Our target is a zinc finger CHC2-type domain-containing protein from a Planctomycetota bacterium, possibly just one domain of it: MPGVDFDLLRSEITMQQVLDEIGFRATHRDGDQLRGPCQVHGSTSPHSRACSVNLREGRYYCHKCKSHGNQLELYAAVKNTTVYQAAVDLCHALGRDVPWITRW

Our starting binder is a nanobody, numbered sequentially rather than by an antibody scheme: QVQLQESGGGLVMTGGSLRLSCAVSGRTFSISFVAWFRQAPGKEREFVSGMDLYGGSTYSADSVKDRFTISRDKTKNTVYLQMNSLKPEDTAVYYCAAAESNPAYRYPNEDNYMYWGQGTQVTVSS

Predicted structure:
Amino acid sequence: MPGVDFDLLRSEITMQQVLDEIGFRATHRDGDQLRGPCQVHGSTSPHSRACSVNLREGRYYCHKCKSHGNQLELYAAVKNTTVYQAAVDLCHALGRDVPWITRW
Amino acid sequence: QVQLQESGGGLVMTGGSLRLSCAVSGRTFSISFVAWFRQAPGKEREFVSGMDLYGGSTYSADSVKDRFTISRDKTKNTVYLQMNSLKPEDTAVYYCAAAESNPAYRYPNEDNYMYWGQGTQVTVSS
């Protein structure tokens, strides 16, 4: 299979775009820092603040299930797939080309 | 961004030992899992060993688990693969890979790793 330019996607797909795709709804916001229900383990309360998201850094951390990573890895975790497949699927969901590269 | 640089490969006799190093640079604090993969000529790349950098748990393929040990030096941002009792079938290019998340049960799947080194050759001769 061809490679994916993850560095490009990390810079061009924002955390906010990923949050929109997974249906994250912040229950608290302080600048670039959000808190809300975790979409990875599936918080049972819509008022949950278990998931911490930093929009500027493009990172998340769930204080309950300990899932963490960047925005591409968040999409992979929520969709229960690999980061490679998540990158492909996310490009399709956002209506953009997948930035294929040669794996060597 | 994160960069990985492998070193320590070379030629060794059957029964010998080598230690590979993977130096991690850039946003080193964002990395939570490091793994070693290898690719022998004509074969698919396969998982060798991996380490959860926060919990310290390690994982190894069955074919190497009693001979290879993964470890790290936090002060140098370096992960090591100690390879003992080497066999000719261990001959391969060894790659270091990293993720900012914990791949969980998917740790053997190369498609869960966004960052890769260039590889270092290990050759085990009779």

The target's site draws Phe6, Arg10, Leu72, Glu73, Val83 and Tyr84 from helices, Arg59, His68 and Asn70 from strands, and Asn80, Thr82 and Arg103 from loops. The nanobody meets it mainly through CDR3.

Every structure and outcome here comes from a prediction model, not from measurement. We compare each mutant with the parent, the best design so far. Swapped residues are always the binder's, and the residues they touch are the target's.

## Mutant 1

We begin with Ser30 to Asn in CDR1, and Asp111 to Pro and Tyr115 to Phe in CDR3. Ser30 and Tyr115 only graze the target. Asp111 forms a salt bridge with Arg103 and backbone hydrogen bonds with Val83 and Tyr84.

The predicted interface is far less stable, and the model cannot place the binder reliably. Proline has no backbone NH, so it may break that pairing.

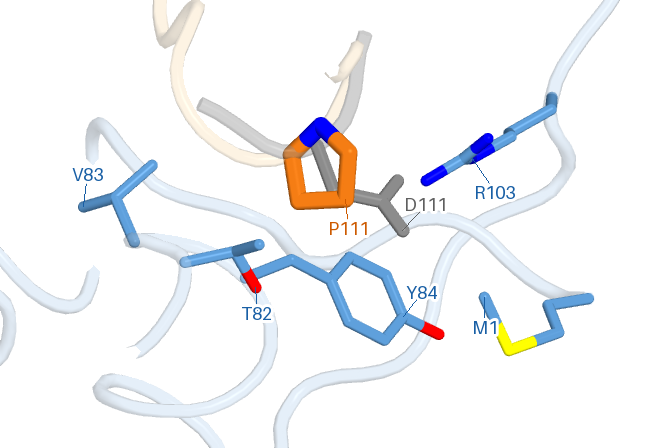
Asp111 to Pro on the parent's pose, with the old side chain gray, the new orange, and target Val83, Tyr84 and Arg103 blue. Only one of the repeated predictions is pictured each time, with dashes for its possible hydrogen bonds; the text follows the consensus of the predictions, so the two can differ.

## Mutant 2

Next come Glu100 to Arg, Asp111 to Phe and Asn112 to Leu. Glu100 pairs with Arg10 and Arg59 and hydrogen-bonds to Asn70. Asp111 pairs with Arg103, and Asn112 bonds to Val83's backbone.

With these in place, the binder is expected to bind much worse. No dependable pose emerges, perhaps because the new arginine faces two like charges.

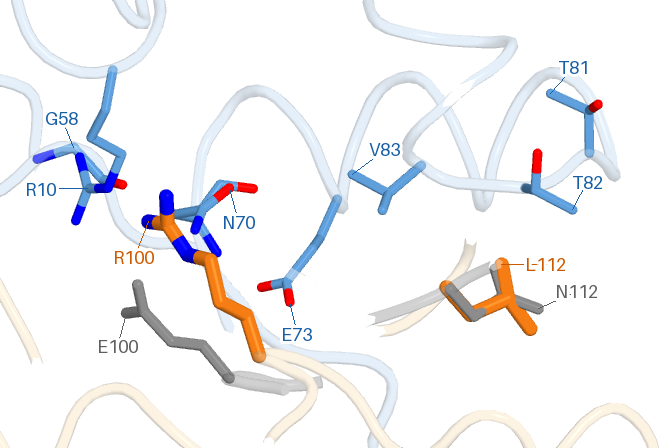
Glu100 to Arg and Asn112 to Leu on the parent's pose, with target Arg10, Asn70 and Val83.

## Mutant 3

Here we have Arg27 to Phe, Arg106 to Lys and Asn109 to Tyr. Arg27, in CDR1, pairs with Glu57 but sits near Arg10 and Arg59. Arg106 hydrogen-bonds to Asn80, and Asn109 brushes Thr82.

Per the model, affinity probably drops sharply. The placement is uncertain, so contacts cannot tell us which swap is responsible.

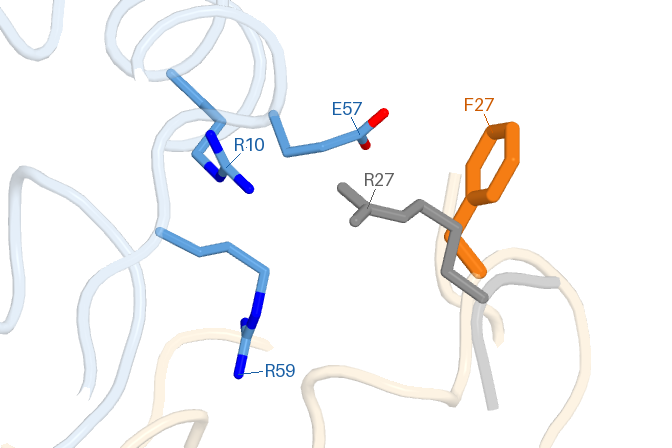
Arg27 to Phe on the parent's pose, with target Arg10, Glu57 and Arg59.

## Mutant 4

Take Asn102 to Phe and Met114 to Tyr. Asn102 skims His68, while Met114 nestles against Phe6, Leu72, Glu73 and Val83.

Note that predicted affinity weakens greatly, with no trustworthy pose. A rigid ring may fit this largely greasy patch less well than flexible methionine.

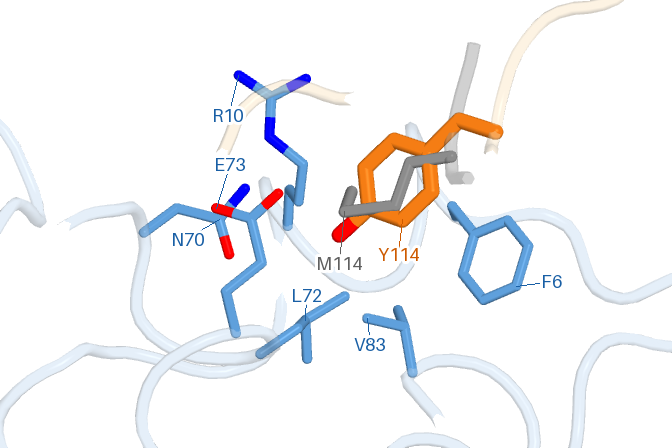
Met114 to Tyr, with target Phe6, Leu72 and Val83.

## Mutant 5

Now consider Ser101 to Asn and Arg106 to His. Ser101 lies against Glu73 and bonds to it through the backbone. Arg106 reaches Asn80 and Thr81.

This mutant's computed affinity seems far below the parent's, and its pose is unresolved. Asparagine could crowd Glu73, or histidine could fall short of Asn80.

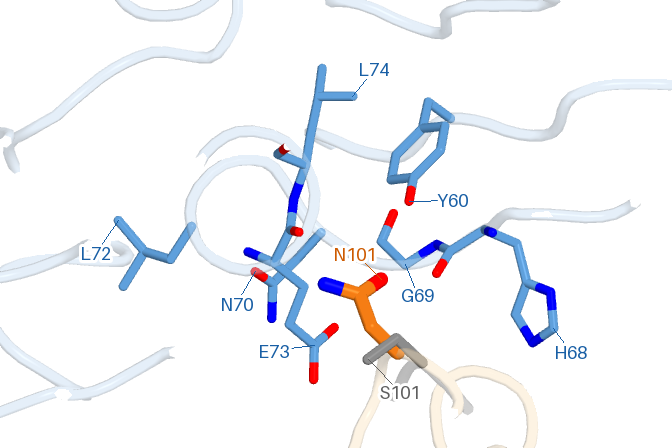
Ser101 to Asn on the parent's pose, with target His68, Asn70 and Glu73.

## Mutant 6

The swaps are Arg106 to Ser and Tyr113 to Pro. Arg106 bonds to Asn80, and Tyr113 lightly touches Phe6 and Val83.

The prediction is a major setback, without a settled pose. Serine probably lacks the reach, and proline may distort the loop beside Met114.

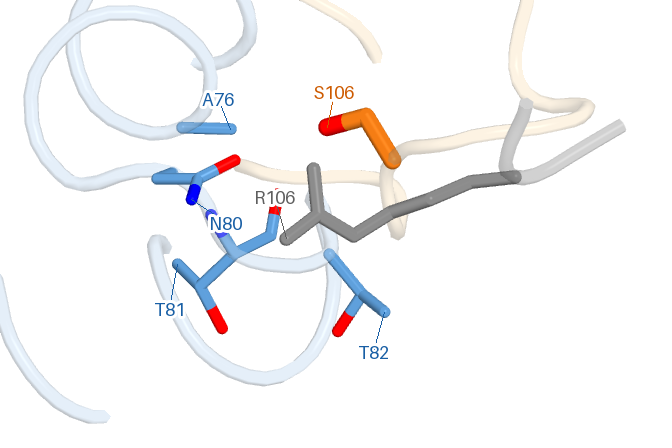
Arg106 to Ser on the parent's pose, with target Asn80 and Thr81.

## Mutant 7

This mutant combines Pro103 to Phe, Arg106 to Gly and Met114 to Tyr. The binder's Pro103 has no lasting contact, Arg106 holds Asn80, and Met114 covers the patch around Leu72.

The modelled interface is much less stable. Phe103 only grazes Glu73, and Gly106 lets go. Tyr114 keeps Phe6 and Val83 and bonds to Asn70, but leaves Leu72 and Glu73. The binder gains contacts with Lys66 and His68, yet loses its Glu57 salt bridge and Asp111's backbone bond to Val83. The losses apparently outweigh the gains.

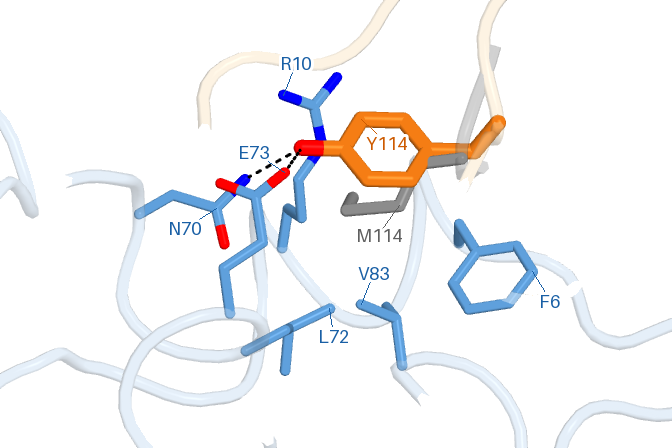
Met114 to Tyr, with target Phe6, Asn70, Leu72 and Val83.

## Mutant 8

We turn to Ser101 to Asp and Asp111 to Thr. Ser101 rests on Glu73, and Asp111 lies along Thr82 and Tyr84, paired with Arg103.

With both in place, predicted binding is far worse, and docking is uncertain. An acid beside Glu73 would plausibly be repelled.

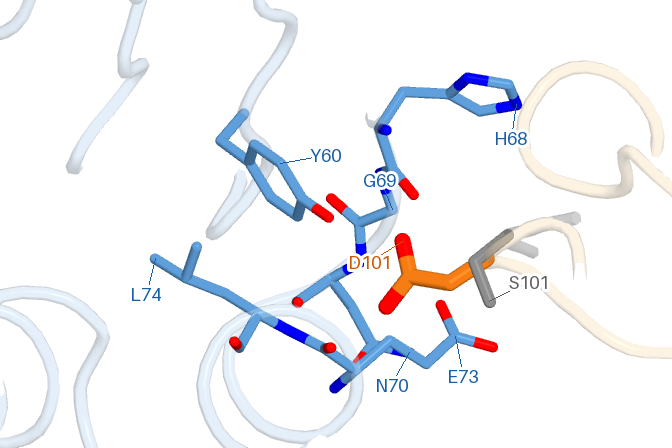
Ser101 to Asp on the parent's pose, with target Asn70 and Glu73.

## Mutant 9

Here are Arg27 to Ser, Tyr105 to Ser and Arg106 to Lys. Arg27 sits among Glu57, Arg10 and Arg59. Tyr105 brushes Asn80, and Arg106 bonds to that residue's side chain and backbone.

Per the model, these probably boost affinity, and this becomes the parent. Neither serine makes steady contact, while Lys106 keeps a hydrogen bond to Asn80. Relieving repulsion near the target's arginines may help, although mutant 3 also removed Arg27's charge, so no swap gets sole credit.

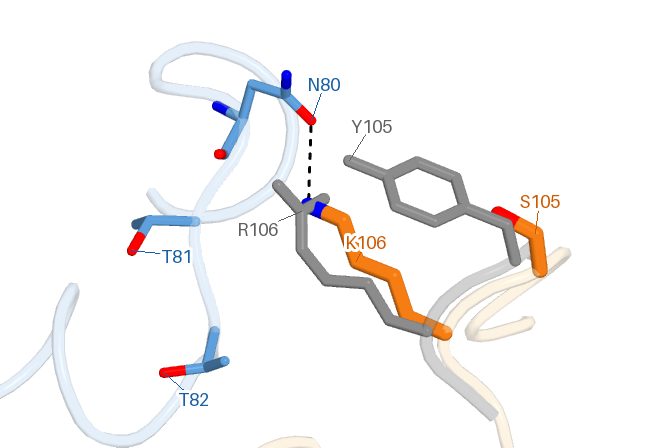
Arg106 to Lys and Tyr105 to Ser, with target Asn80, Thr81 and Thr82.

## Mutant 10

From that parent come Ser101 to Ala and Lys106 to Arg. Ser101 now bonds to Glu73 through both side chain and backbone, and Lys106 bonds to Asn80.

Predicted affinity weakens markedly, with no reliable placement. The starting design accommodated Arg106, so suspicion falls on serine's lost hydroxyl.

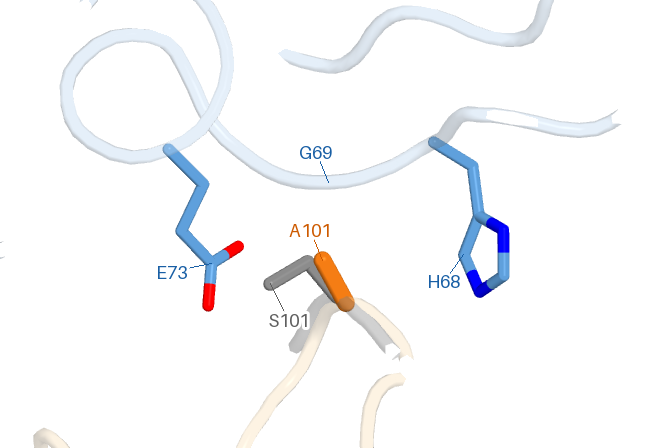
Ser101 to Ala, with target His68, Gly69 and Glu73.

## Mutant 11

Next are Ala99 to Gly, Glu100 to Phe and Lys106 to Arg. Ala99 skims Glu73, Glu100 bridges Arg10 and Arg59, and Lys106 meets Asn80.

Computed affinity appears much lower than the parent's, and the pose is doubtful. Phenylalanine cannot form Glu100's salt bridges, which is a likely cause.

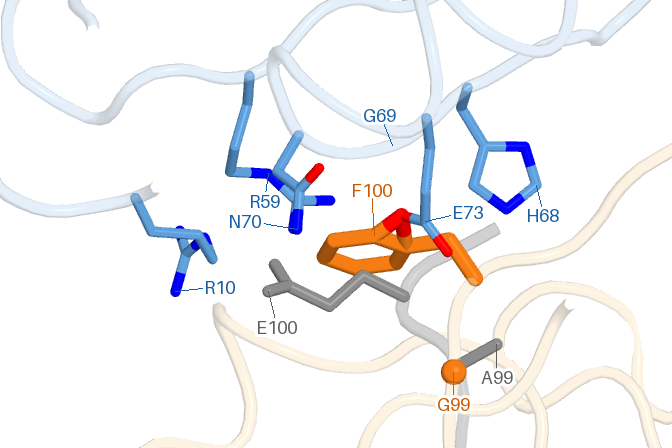
Glu100 to Phe and Ala99 to Gly, with target Arg10, Arg59 and Glu73.

## Mutant 12

Consider Ala99 to Arg and Asn102 to Asp. The old residues make only glancing contact, with Glu73 and His68 respectively.

The pair is predicted to be a large setback. Yet Arg99 gains a salt bridge with Glu73, Asp102 still grazes His68, and the binder's Ser101 now leans on His68. These contacts don't explain the result.

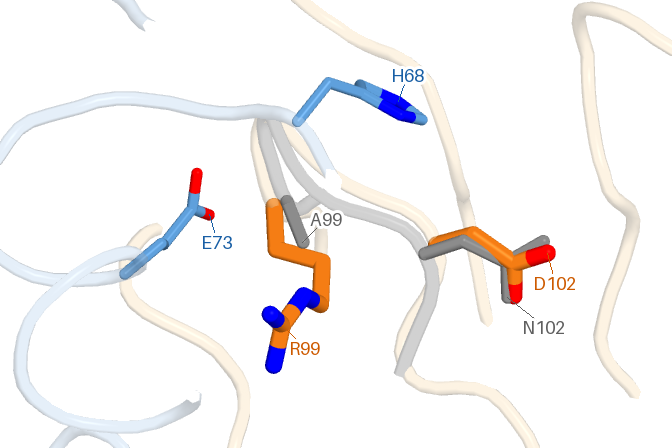
Ala99 to Arg and Asn102 to Asp, with target His68 and Glu73.

## Mutant 13

Now we have Tyr54 to Leu, Asn112 to Asp and Tyr113 to Arg. Tyr54, in CDR2, has no consistent contact. Asn112 touches Thr82 and bonds to Val83's backbone, and Tyr113 brushes Phe6 and Val83.

The interface is modelled as far less stable, with no clear pose. New charges may be unwelcome beside these nonpolar residues.

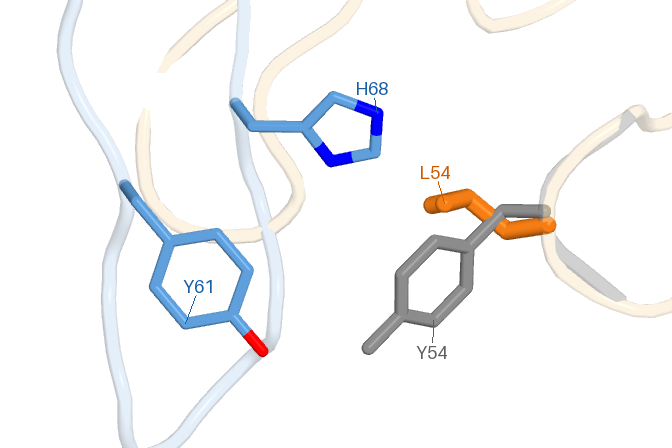
Tyr54 to Leu on the parent's pose, with target Tyr61 and His68.

## Mutant 14

The swaps are Ser30 to Gly and Asp111 to Phe. Ser30 grazes Arg59. Asp111 has its Arg103 salt bridge and its backbone bonds to Val83 and Tyr84.

With these in place, the binder is predicted to bind better, and this becomes the parent. Gly30 still only grazes Arg59. Phe111 keeps the backbone bonds and lies against Met1, Thr82, Tyr84 and Arg103. That packing plausibly repays the lost salt bridge, though Gly30 may contribute. Mutant 2 also carried Phe111, so its companion swaps probably caused the trouble there.

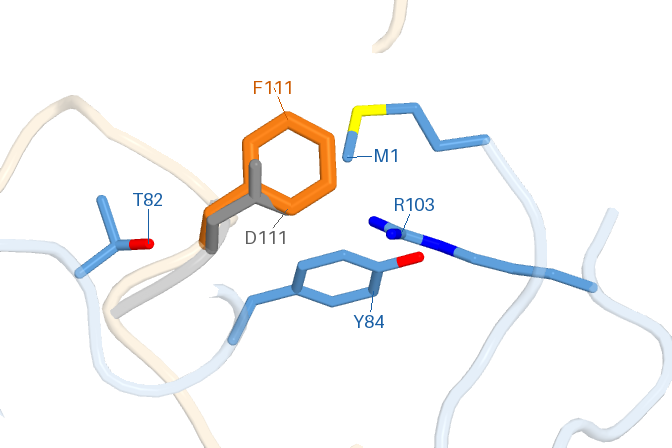
Asp111 to Phe, with target Met1, Thr82, Tyr84 and Arg103.

## Mutant 15

Take Tyr54 to Ala and Glu110 to Asp. In this parent Tyr54 skims His68, and Glu110 pairs with Arg103.

Per the model, affinity probably falls steeply. The pose shifts, and neither new residue holds a contact. Aspartate keeps the charge but may be too short to reach Arg103.

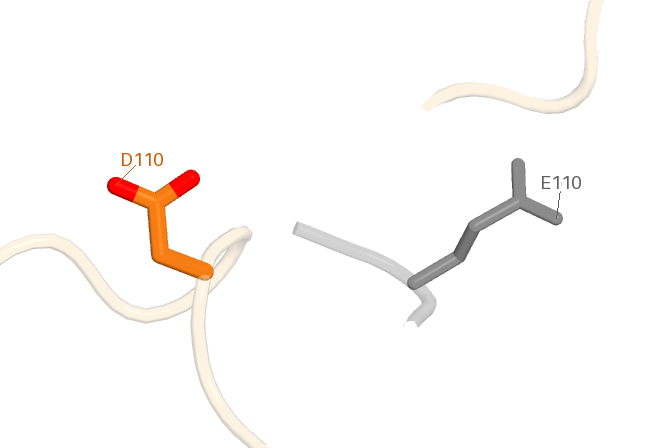
Glu110 to Asp, with the old binder laid onto the new pose and no target residue near enough to draw.

## Mutant 16

Here we try Ser32 to Asn and Met114 to Arg. Ser32, in CDR1, hydrogen-bonds to His68. Met114 now touches Arg10 and Asn70 as well as its original patch.

Expected affinity weakens greatly, and the model finds no convincing placement. Arginine would likely bury a charge among greasy side chains, close to Arg10.

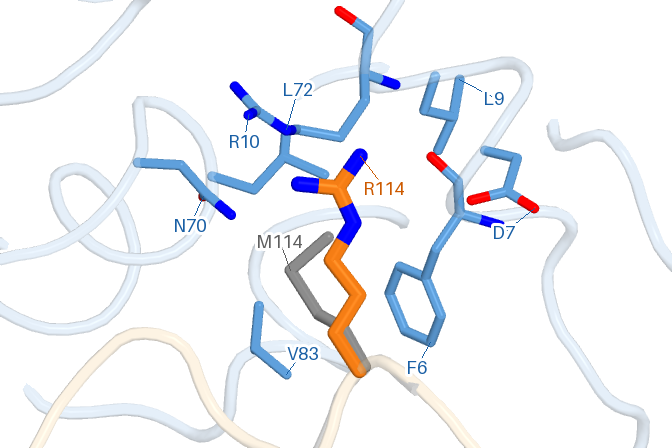
Met114 to Arg on the parent's pose, with target Phe6, Arg10, Leu72 and Val83.

## Mutant 17

Next come Tyr54 to Lys and Tyr115 to Gln. Tyr54 brushes His68, and Tyr115 lightly touches Asp7, Arg10 and Asn70.

Predicted affinity seems far lower than the parent's. Lys54 still brushes His68, and Gln115 gains a hydrogen bond to Asp7. But the binder loses Glu100's bond to Asn70, Met114's contact with Asn70 and Glu110's salt bridge. The tyrosines may support the binding loops indirectly.

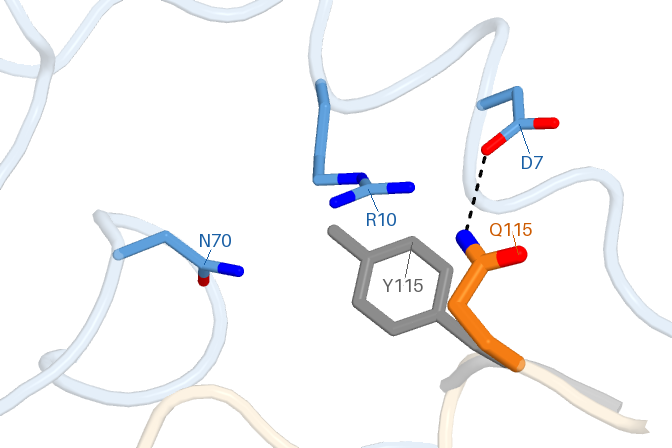
Tyr115 to Gln, with target Asp7, Arg10 and Asn70.

## Mutant 18

This mutant carries Glu100 to Arg, Ser101 to Arg and Asn112 to Asp. Glu100 engages Arg10, Arg59 and Asn70, Ser101 meets Glu73, and Asn112 rests on Thr82.

The model calls this a severe setback and offers no dependable pose. Charge reversal at 100 and crowding at 101 are both plausible causes.

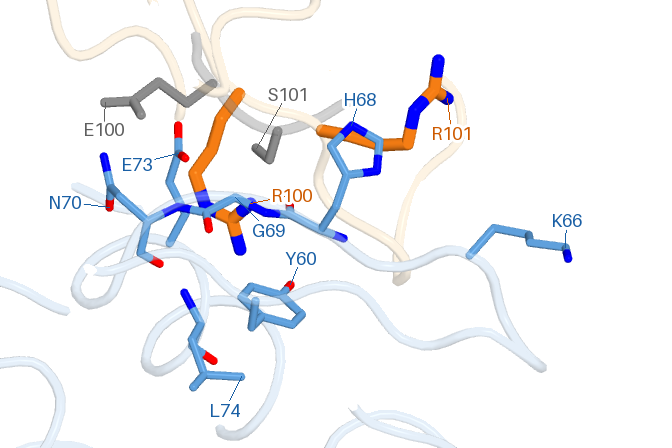
Glu100 to Arg and Ser101 to Arg on the parent's pose, with target His68, Asn70 and Glu73.

## What this target wants

The best design is mutant 14, carrying Arg27 to Ser, Ser30 to Gly, Tyr105 to Ser, Arg106 to Lys and Asp111 to Phe. It is predicted to bind far better than the start, with a confidently modelled interface.

Its sequence is: QVQLQESGGGLVMTGGSLRLSCAVSGSTFGISFVAWFRQAPGKEREFVSGMDLYGGSTYSADSVKDRFTISRDKTKNTVYLQMNSLKPEDTAVYYCAAAESNPASKYPNEFNYMYWGQGTQVTVSS

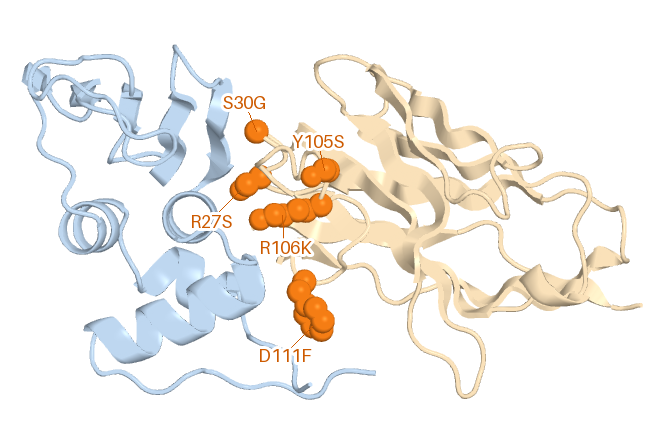
The final complex, with the target pale blue, the binder pale orange, and side chains that differ from the start as orange spheres.

Since the swaps always came in groups, the lessons for individual positions are inferences. The predictions favor an acid at binder position 100, facing the target's Arg10 and Arg59, and a small hydroxyl at 101 against Glu73. They favor flexible, nonpolar methionine at 114, over the target's Phe6, Leu72 and Val83. At 111 they favor an aromatic ring beside the target's Tyr84, with the backbone bonds intact.

Around that core, they favor glutamate at 110 to reach the target's Arg103, lysine at 106 for Asn80, and serine at 32 for His68. They disfavor positive charge near the target's Arg10 and Arg59, proline at 111 or 113, and bulk at 101 or 114. They also counsel against trading established contacts for a new hydrogen bond at the edge of the site.